Side-chain replacements in a minibinder against a Chloroflexota flavodoxin

The starting design is a 63-residue, three-helix minibinder that rests mainly through its second and third helices on a flavodoxin from Chloroflexota. Nothing here is measured: all structures and effects on binding are computed predictions.

The target sequence is: MTAKIGIFFGSSTGCTERVANMIKNEIEATGLATCDVMVISAANAKLFSNYDFLMFGASTWNIGELQDDWGLTLPQLTSEGLKGKKVALFGCGDQFGYSNSFADAIGIIGDRITELGAETVGWIVPDSSYQFEFSRASFEGVLMGLPIDEDNQAALTPQRVVNWVHWVLEEFGLAPAVSAS

The starting binder sequence is: MRRSPAADRDKLRERLLADGRYDPEFEADREDQAKPFVRRALRQGPSGEAAELIEEIAAEYLN

This is the structural model for those sequences.
Amino acid sequence: MTAKIGIFFGSSTGCTERVANMIKNEIEATGLATCDVMVISAANAKLFSNYDFLMFGASTWNIGELQDDWGLTLPQLTSEGLKGKKVALFGCGDQFGYSNSFADAIGIIGDRITELGAETVGWIVPDSSYQFEFSRASFEGVLMGLPIDEDNQAALTPQRVVNWVHWVLEEFGLAPAVSAS
Amino acid sequence: MRRSPAADRDKLRERLLADGRYDPEFEADREDQAKPFVRRALRQGPSGEAAELIEEIAAEYLN
Repeated sequence: MTAKIGIFFGSSTGCTERVANMIKNEIEATGLATCDVMVISAANAKLFSNYDFLMFGASTWNIGELQDDWGLTLPQLTSEGLKGKKVALFGCGDQFGYSNSFADAIGIIGDRITELGAETVGWIVPDSSYQFEFSRASFEGVLMGLPIDEDNQAALTPQRVVNWVHWVLEEFGLAPAVSAS
Repeated sequence: MRRSPAADRDKLRERLLADGRYDPEFEADREDQAKPFVRRALRQGPSGEAAELIEEIAAEYLN
């Protein structure tokens, strides 16, 4: 009856885990879905089929590399539980310290799961508060997920999460579309 | 565990060039993924700079 959303994250510093829990809290406050939050692993990826929708959280650190949980798991993913699944992507990064690889993990994971049959949702038009130079998550100036910058812009995180969660819930078909005025 | 940002950025540029992963055409491969988002954004009636960007993408890829 109630939709089930699975949030799977990889986190080295705890930032993406904190954001995953903020996302869970915001979703559950709507009453439109329940959320489970889990670390990504090959074992937990077997649970993708138990959810109506998925969200993947991945930090971008170093020079555009996946953190260890995702680095180990992504090559092991198959189309099982992903084919035809809507998946929204998010993750922490440092847009000033790593301005040429900001949110790269979102792009890397998004491209791979698309090859496996998933539909990426939760794309954004970055506003002027985003000032990175390059991201592998970009297409023509839009991003295929929500980057969060707790290193430089922690005060913006709550509103970024609230706005993005409501957008994603519309894309999941759980909330009615709202016309911009 | 975090490396110096400046040294990491220089090494990233070298890796991307060497690996061929920095390629403007790589972004074009996402056209089919982006179209549902662009169509939905148009229906929402975007404004400001977002509207200009969304309208440009729509003109290039949806028509």

On the binder's second helix, Arg30 pairs with target Asp111 and Arg40 with target Glu170 and Glu171. Between them, binder Ala34 and Phe37 cover a hydrophobic surface that includes target Trp123, Phe139 and Val142. The third helix lies along target Val125 and the loop from Phe139 to Val142. This design serves as the current lead unless another outranks it.

The Leu12Ile+Ala50Val replacement is predicted to reduce affinity for the target. In the lead, binder Leu12 grazes target Asn100 and binder Ala50 rests on target Val125. Both new side chains are β-branched, which helices tend to disfavor, but the design has no reliable bound pose and neither replacement can be blamed alone.

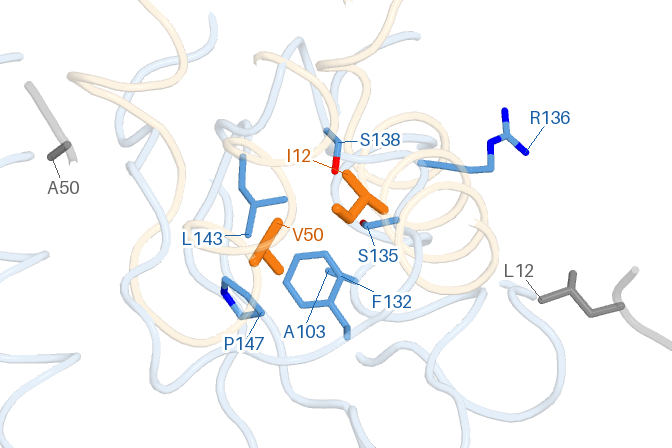
Leu12Ile+Ala50Val is overlaid on the earlier pose, with old side chains gray, new ones orange and target residues, including Phe132, Arg136 and Leu143, blue. Here and below, any dashes link polar atoms that lie close in one sampled model; the text follows the consensus of the predictions, so the two can differ.

Within the binder, Arg3Val+Phe26Ala decreases predicted affinity. Binder Arg3 has no persistent partner, whereas Phe26 lies against target Asp111. Alanine may leave too little side chain there, although the paired change and an uncertain pose leave the cause open.

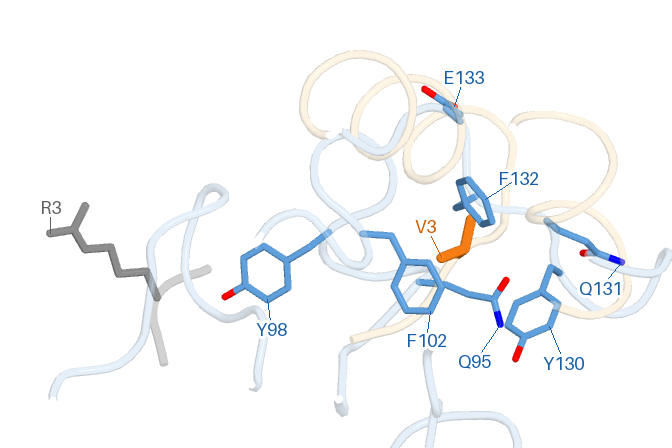
Arg3Val is overlaid on the earlier pose with target Tyr98, Phe132 and Glu133.

The Arg30Trp change is expected to hurt binding. Besides its salt bridge, binder Arg30 lies against target Trp123, Phe139 and Met144 and hydrogen-bonds to the backbone of target Arg136 and Ser138. The new design cannot be placed with confidence. A rigid, neutral indole probably cannot reproduce arginine's combination of reach, charge and hydrogen bonding.

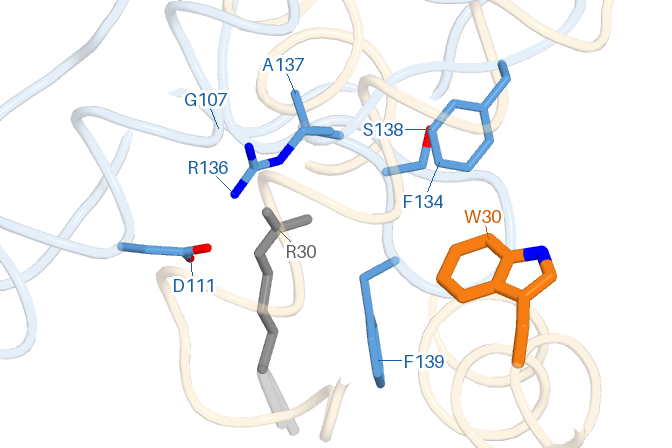
Arg30Trp is overlaid on the earlier pose with target Asp111, Arg136 and Phe139.

With Arg40Ala, modelled binding deteriorates relative to the current lead. Binder Arg40 lies across target Trp167 while pairing with Glu170 and Glu171 on the same target helix. A methyl group offers neither that surface nor the charge, which plausibly explains why no dependable pose emerges.

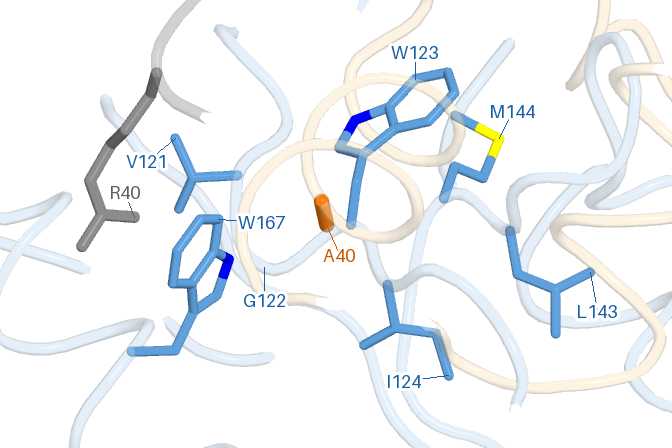
Arg40Ala is overlaid on the earlier pose with target Trp123 and Trp167.

The Tyr22Val replacement reduces computed affinity. Tyr22, in the loop after the binder's first helix, leans on target Phe134. Valine has no ring and may be too short to preserve this contact, though its position on the target is unresolved.

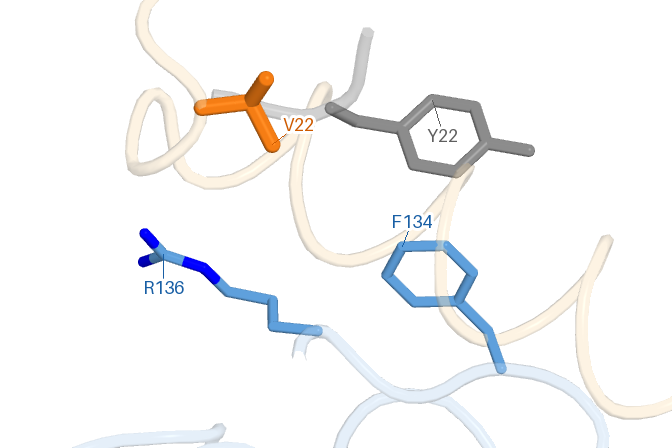
Tyr22Val is overlaid on the earlier pose with target Phe134 and Arg136.

Gln33Glu+Ile57Leu decreases the binder's predicted affinity. Binder Gln33 contacts target Thr114 and Trp123, and binder Ile57 contacts target Glu140 and Val142. Glutamate brings negative charge toward an already acidic target helix, while leucine alters the shape presented to the loop. Either could contribute to the loss of a well-defined pose.

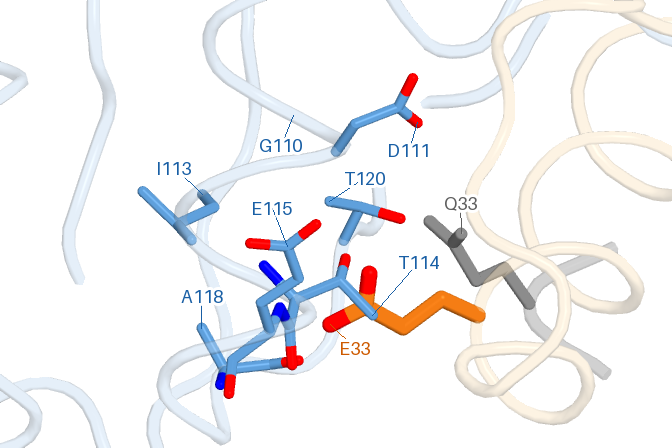
Gln33Glu is overlaid on the earlier pose with target Asp111, Thr114 and Glu115.

The Arg30His change is predicted to hurt binding, and the binder's placement becomes uncertain. Histidine is shorter than arginine and mostly uncharged at neutral pH. As with tryptophan, the likely cost is the salt bridge to target Asp111 and the reach to the nearby backbone.

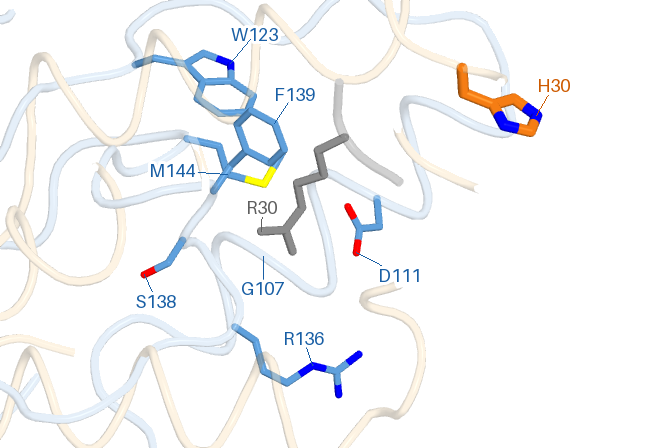
Arg30His is overlaid on the earlier pose with target Asp111, Trp123 and Phe139.

With Gln33Leu, computed binding falls below that of the current lead. Leucine might seem suited to target Trp123, but binder Gln33 also meets the polar target Thr114. No trustworthy pose results, so a preference for a neutral, polar side chain here remains an inference.

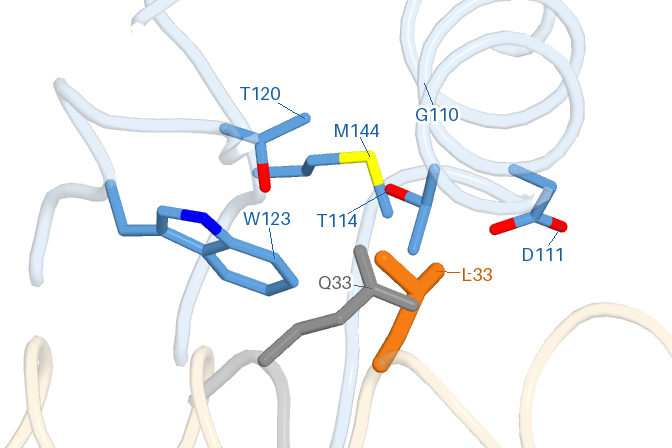
Gln33Leu is shown with target Thr114, Thr120 and Trp123.

The Phe37Leu replacement is expected to reduce affinity. Binder Phe37 sits among target Trp123, Ile124, Val125, Val142 and Trp167. Leucine keeps the hydrophobic character, yet the design has no settled pose, suggesting that this patch needs the breadth of an aromatic ring.

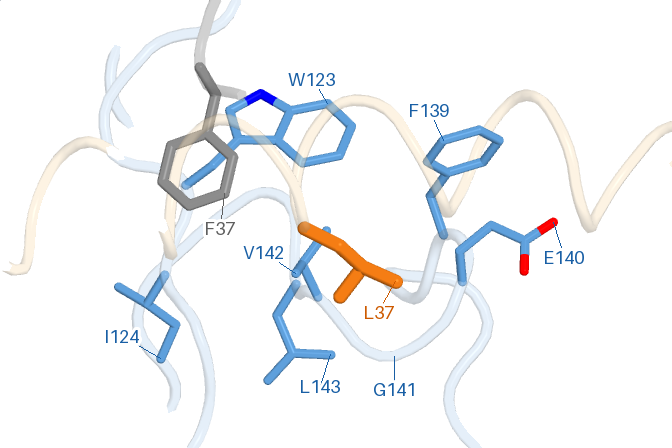
Phe37Leu is overlaid on the earlier pose with target Trp123, Ile124 and Val142.

Near the binder's amino terminus, Arg3Tyr decreases modelled affinity. Arg3 makes no lasting contact in the lead, and the tyrosine design is not reliably positioned. The contacts do not explain this result.

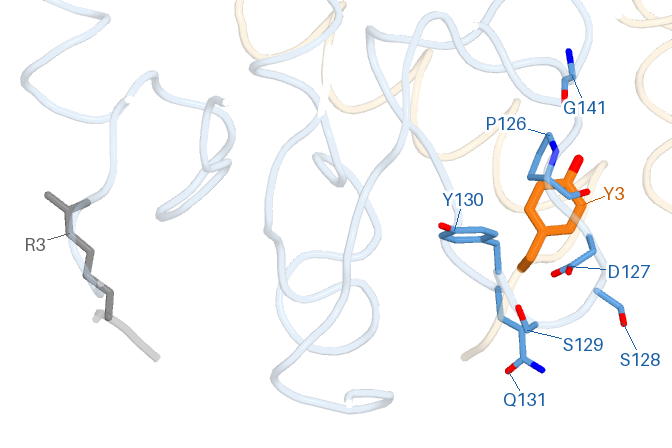
Arg3Tyr is overlaid on the earlier pose with target Asp127, Tyr130 and Gln131.

The Arg40Tyr change hurts predicted binding and leaves the pose in doubt. Tyrosine could in principle lie on target Trp167 as arginine does, but it cannot form salt bridges with target Glu170 and Glu171. Taken with the alanine design, this suggests that bulk alone is insufficient.

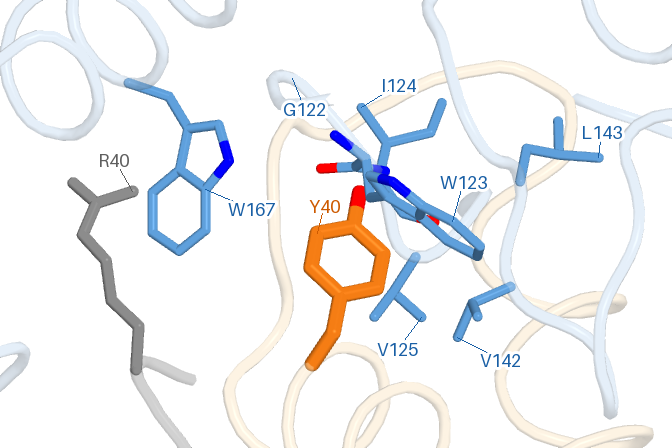
Arg40Tyr is overlaid on the earlier pose with target Trp123, Val125 and Trp167.

With Glu27Phe, computed binding deteriorates against the current lead. Glu27, on the binder's second helix, only brushes target Phe134, Ser135, Ser138 and Phe139. A new ring might seem a natural partner for the two target phenylalanines, but the design yields no clear bound arrangement. Such faint original contacts say little about the cause.

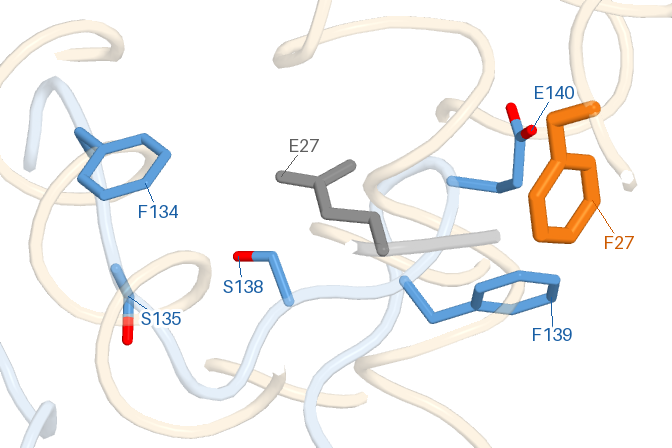
Glu27Phe is overlaid on the earlier pose with target Phe134, Ser138 and Phe139.

The Arg40Lys+Gln44Ala replacement is expected to reduce affinity. Both original binder residues rest on target Trp167, and the new design lacks a convincing pose. Keeping a positive charge is not enough in this pairing, but the loss of the guanidinium group cannot be separated from the shortening of Gln44. The starting design remains the lead.

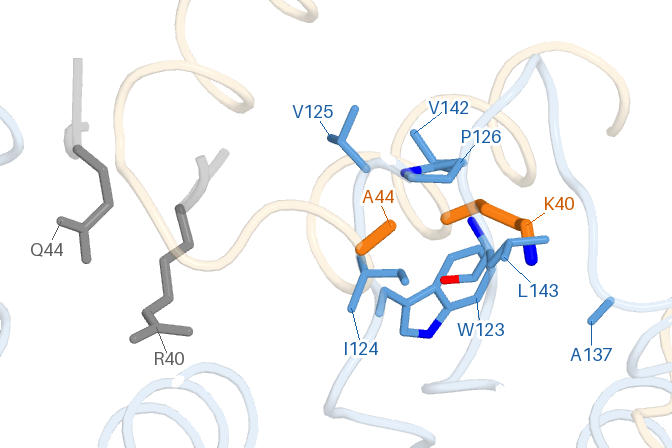
Arg40Lys+Gln44Ala is overlaid on the earlier pose with target Trp123, Val125 and Val142.

Within the binder, Phe26Ile greatly increases predicted affinity and becomes the current lead. Early in the second helix, the phenylalanine ring lies against target Asp111, whereas isoleucine only skims it. The gains appear elsewhere, on the first helix: binder Asp8 hydrogen-bonds to target Ser138 and the backbone of target Glu140, and binder Asp19 forms a salt bridge with target Arg136. One reading is that removing a bulky ring from beside a carboxylate lets the binder settle with its first helix engaged. Smaller is not necessarily better, since alanine at this position fares poorly, albeit in combination with Arg3Val.

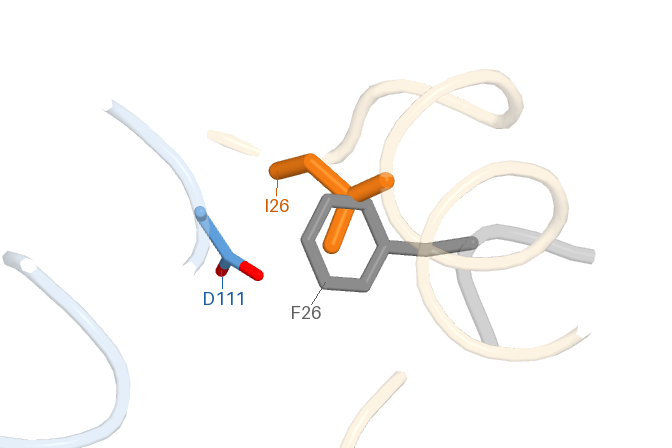
Phe26Ile is shown with target Asp111, the old binder overlaid on the new pose.

The Ala34Leu change helps modelled binding and is carried forward with Ile26. Binder Ala34, in the middle of the second helix, contacts target Trp123 and Phe139. Leucine keeps both partners and extends to target Glu140 and Val142, so the longer nonpolar side chain probably fills space that a methyl group leaves open. Binder Arg9 and Leu12 also come to rest on target Phe139. The improvement survives some losses: binder Gln33 and Arg40 give up hydrogen bonds to the backbone of target Ala118 and Trp167, respectively, and binder Leu53 leaves target Val142.

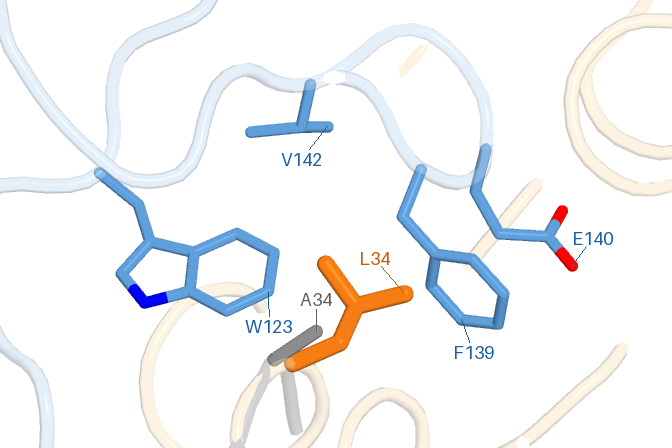
Ala34Leu is shown with target Trp123, Phe139, Glu140 and Val142.

With Leu12Arg+Arg21Ser, predicted binding improves over the current lead, and both replacements are kept. In the lead, Leu12 on the binder's first helix lies on target Phe134 and Phe139. Arginine retains the Phe139 contact while adding a salt bridge to target Asp111 and a hydrogen bond to the backbone of target Arg136. In the following loop, binder Arg21 holds a positive charge close to that same target arginine, and serine exchanges this likely repulsion for a hydrogen bond. Both changes make chemical sense, but neither is tested alone. Around them, binder Leu16 gains contact with target Arg136 and binder Ile26 with target Asp111, while binder Asp23 approaches the like-charged target Glu115. Binder Arg9 leaves target Phe139, binder Arg15 loses a salt bridge to target Asp104, and binder Arg30 releases the backbone of target Arg136.

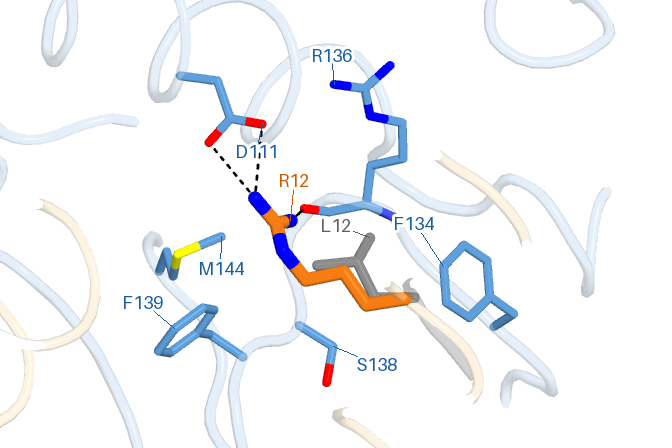
Leu12Arg is shown with target Asp111, Phe134, Arg136 and Phe139.

The Ile57Tyr replacement sharply reduces computed affinity and is not retained. Ile57, on the binder's third helix, rests against target Glu140. Tyrosine keeps that contact, adds a hydrogen bond to the same residue's backbone and reaches target Val142. Meanwhile binder Ala50 meets target Val125, and binder Leu53, which is back on target Val142 in the lead, loses it again. The large ring may crowd its neighbors, but the contacts do not account for a drop of this size.

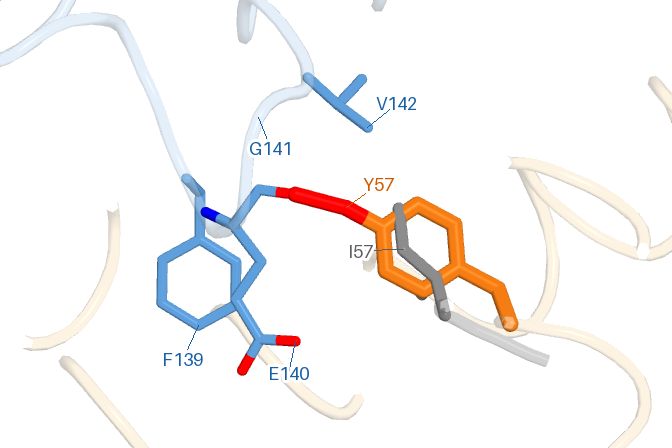
Ile57Tyr is shown with target Phe139, Glu140, Gly141 and Val142.

Arg30His+Gln44Ala decreases the binder's expected affinity, leaving the lead unchanged. In that lead, binder Arg30 forms a salt bridge with target Asp111, hydrogen-bonds to target Thr114 and Thr120, and lies along target Gly110, Phe139 and Met144. Histidine still fits against target Thr114, Trp123, Phe139 and Met144, but the salt bridge becomes a hydrogen bond and the bonds to the threonines disappear. Binder Gln44 rests on target Trp167 and bonds to the backbone of target Val178, whereas alanine finds no lasting partner. Elsewhere, binder Gln33 loses its hydrogen bond to target Thr114, and binder Leu34 takes over target Val142 from Leu53. The histidine probably contributes to the decline, given its poor showing alone in the starting design, although the two effects are not separated here.

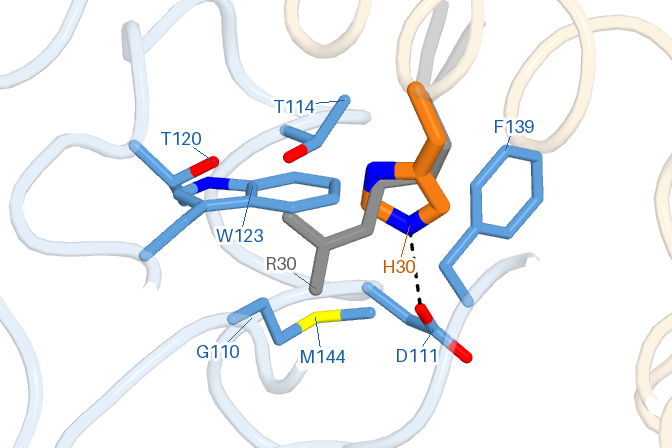
Arg30His is shown with target Asp111, Thr114, Thr120, Phe139 and Met144.

The best design in the series is therefore Leu12Arg+Arg21Ser+Phe26Ile+Ala34Leu. It ranks far above the start in predicted binding, and its interface is modelled with confidence.

Its sequence is: MRRSPAADRDKRRERLLADGSYDPEIEADREDQLKPFVRRALRQGPSGEAAELIEEIAAEYLN

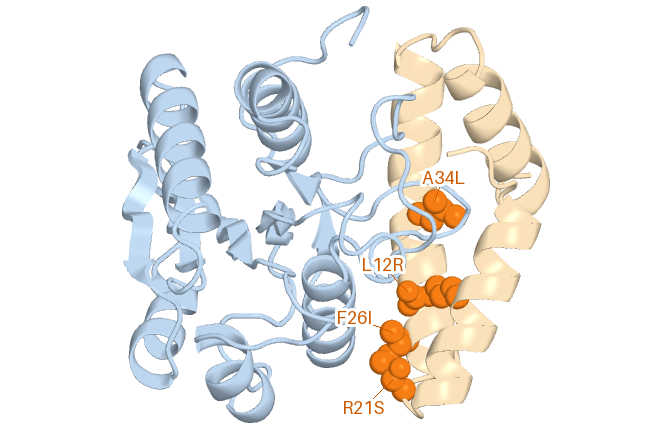
The final complex is shown with the target pale blue, the binder pale orange and the side chains that differ from the start as orange spheres.

The predictions favor a binder whose second helix presents a hydrophobic center flanked by arginines. At binder position 34 they prefer leucine to alanine, and at position 37 phenylalanine to leucine, so that together these cover the surface around target Trp123, Phe139 and Val142. Binder Arg30 pairs with target Asp111 on one side, and binder Arg40 spans target Trp167, Glu170 and Glu171 on the other; every design that replaces either arginine ranks lower. The same helix does best with a medium-sized aliphatic side chain at position 26 and a neutral, hydrogen-bonding glutamine at 33. Glutamine also appears to suit position 44, though it is varied only in pairs.

On the first helix and its adjoining loop, the predictions favor polar complementarity: binder Asp8 bonding to the target loop around Ser138, binder Asp19 pairing with target Arg136, and the combination of arginine at 12 with serine at 21. They argue against aromatic rings at binder positions 26, 27, 30 and 40, against tyrosine in place of the compact Ile57, and probably against a positive charge at position 21 beside target Arg136.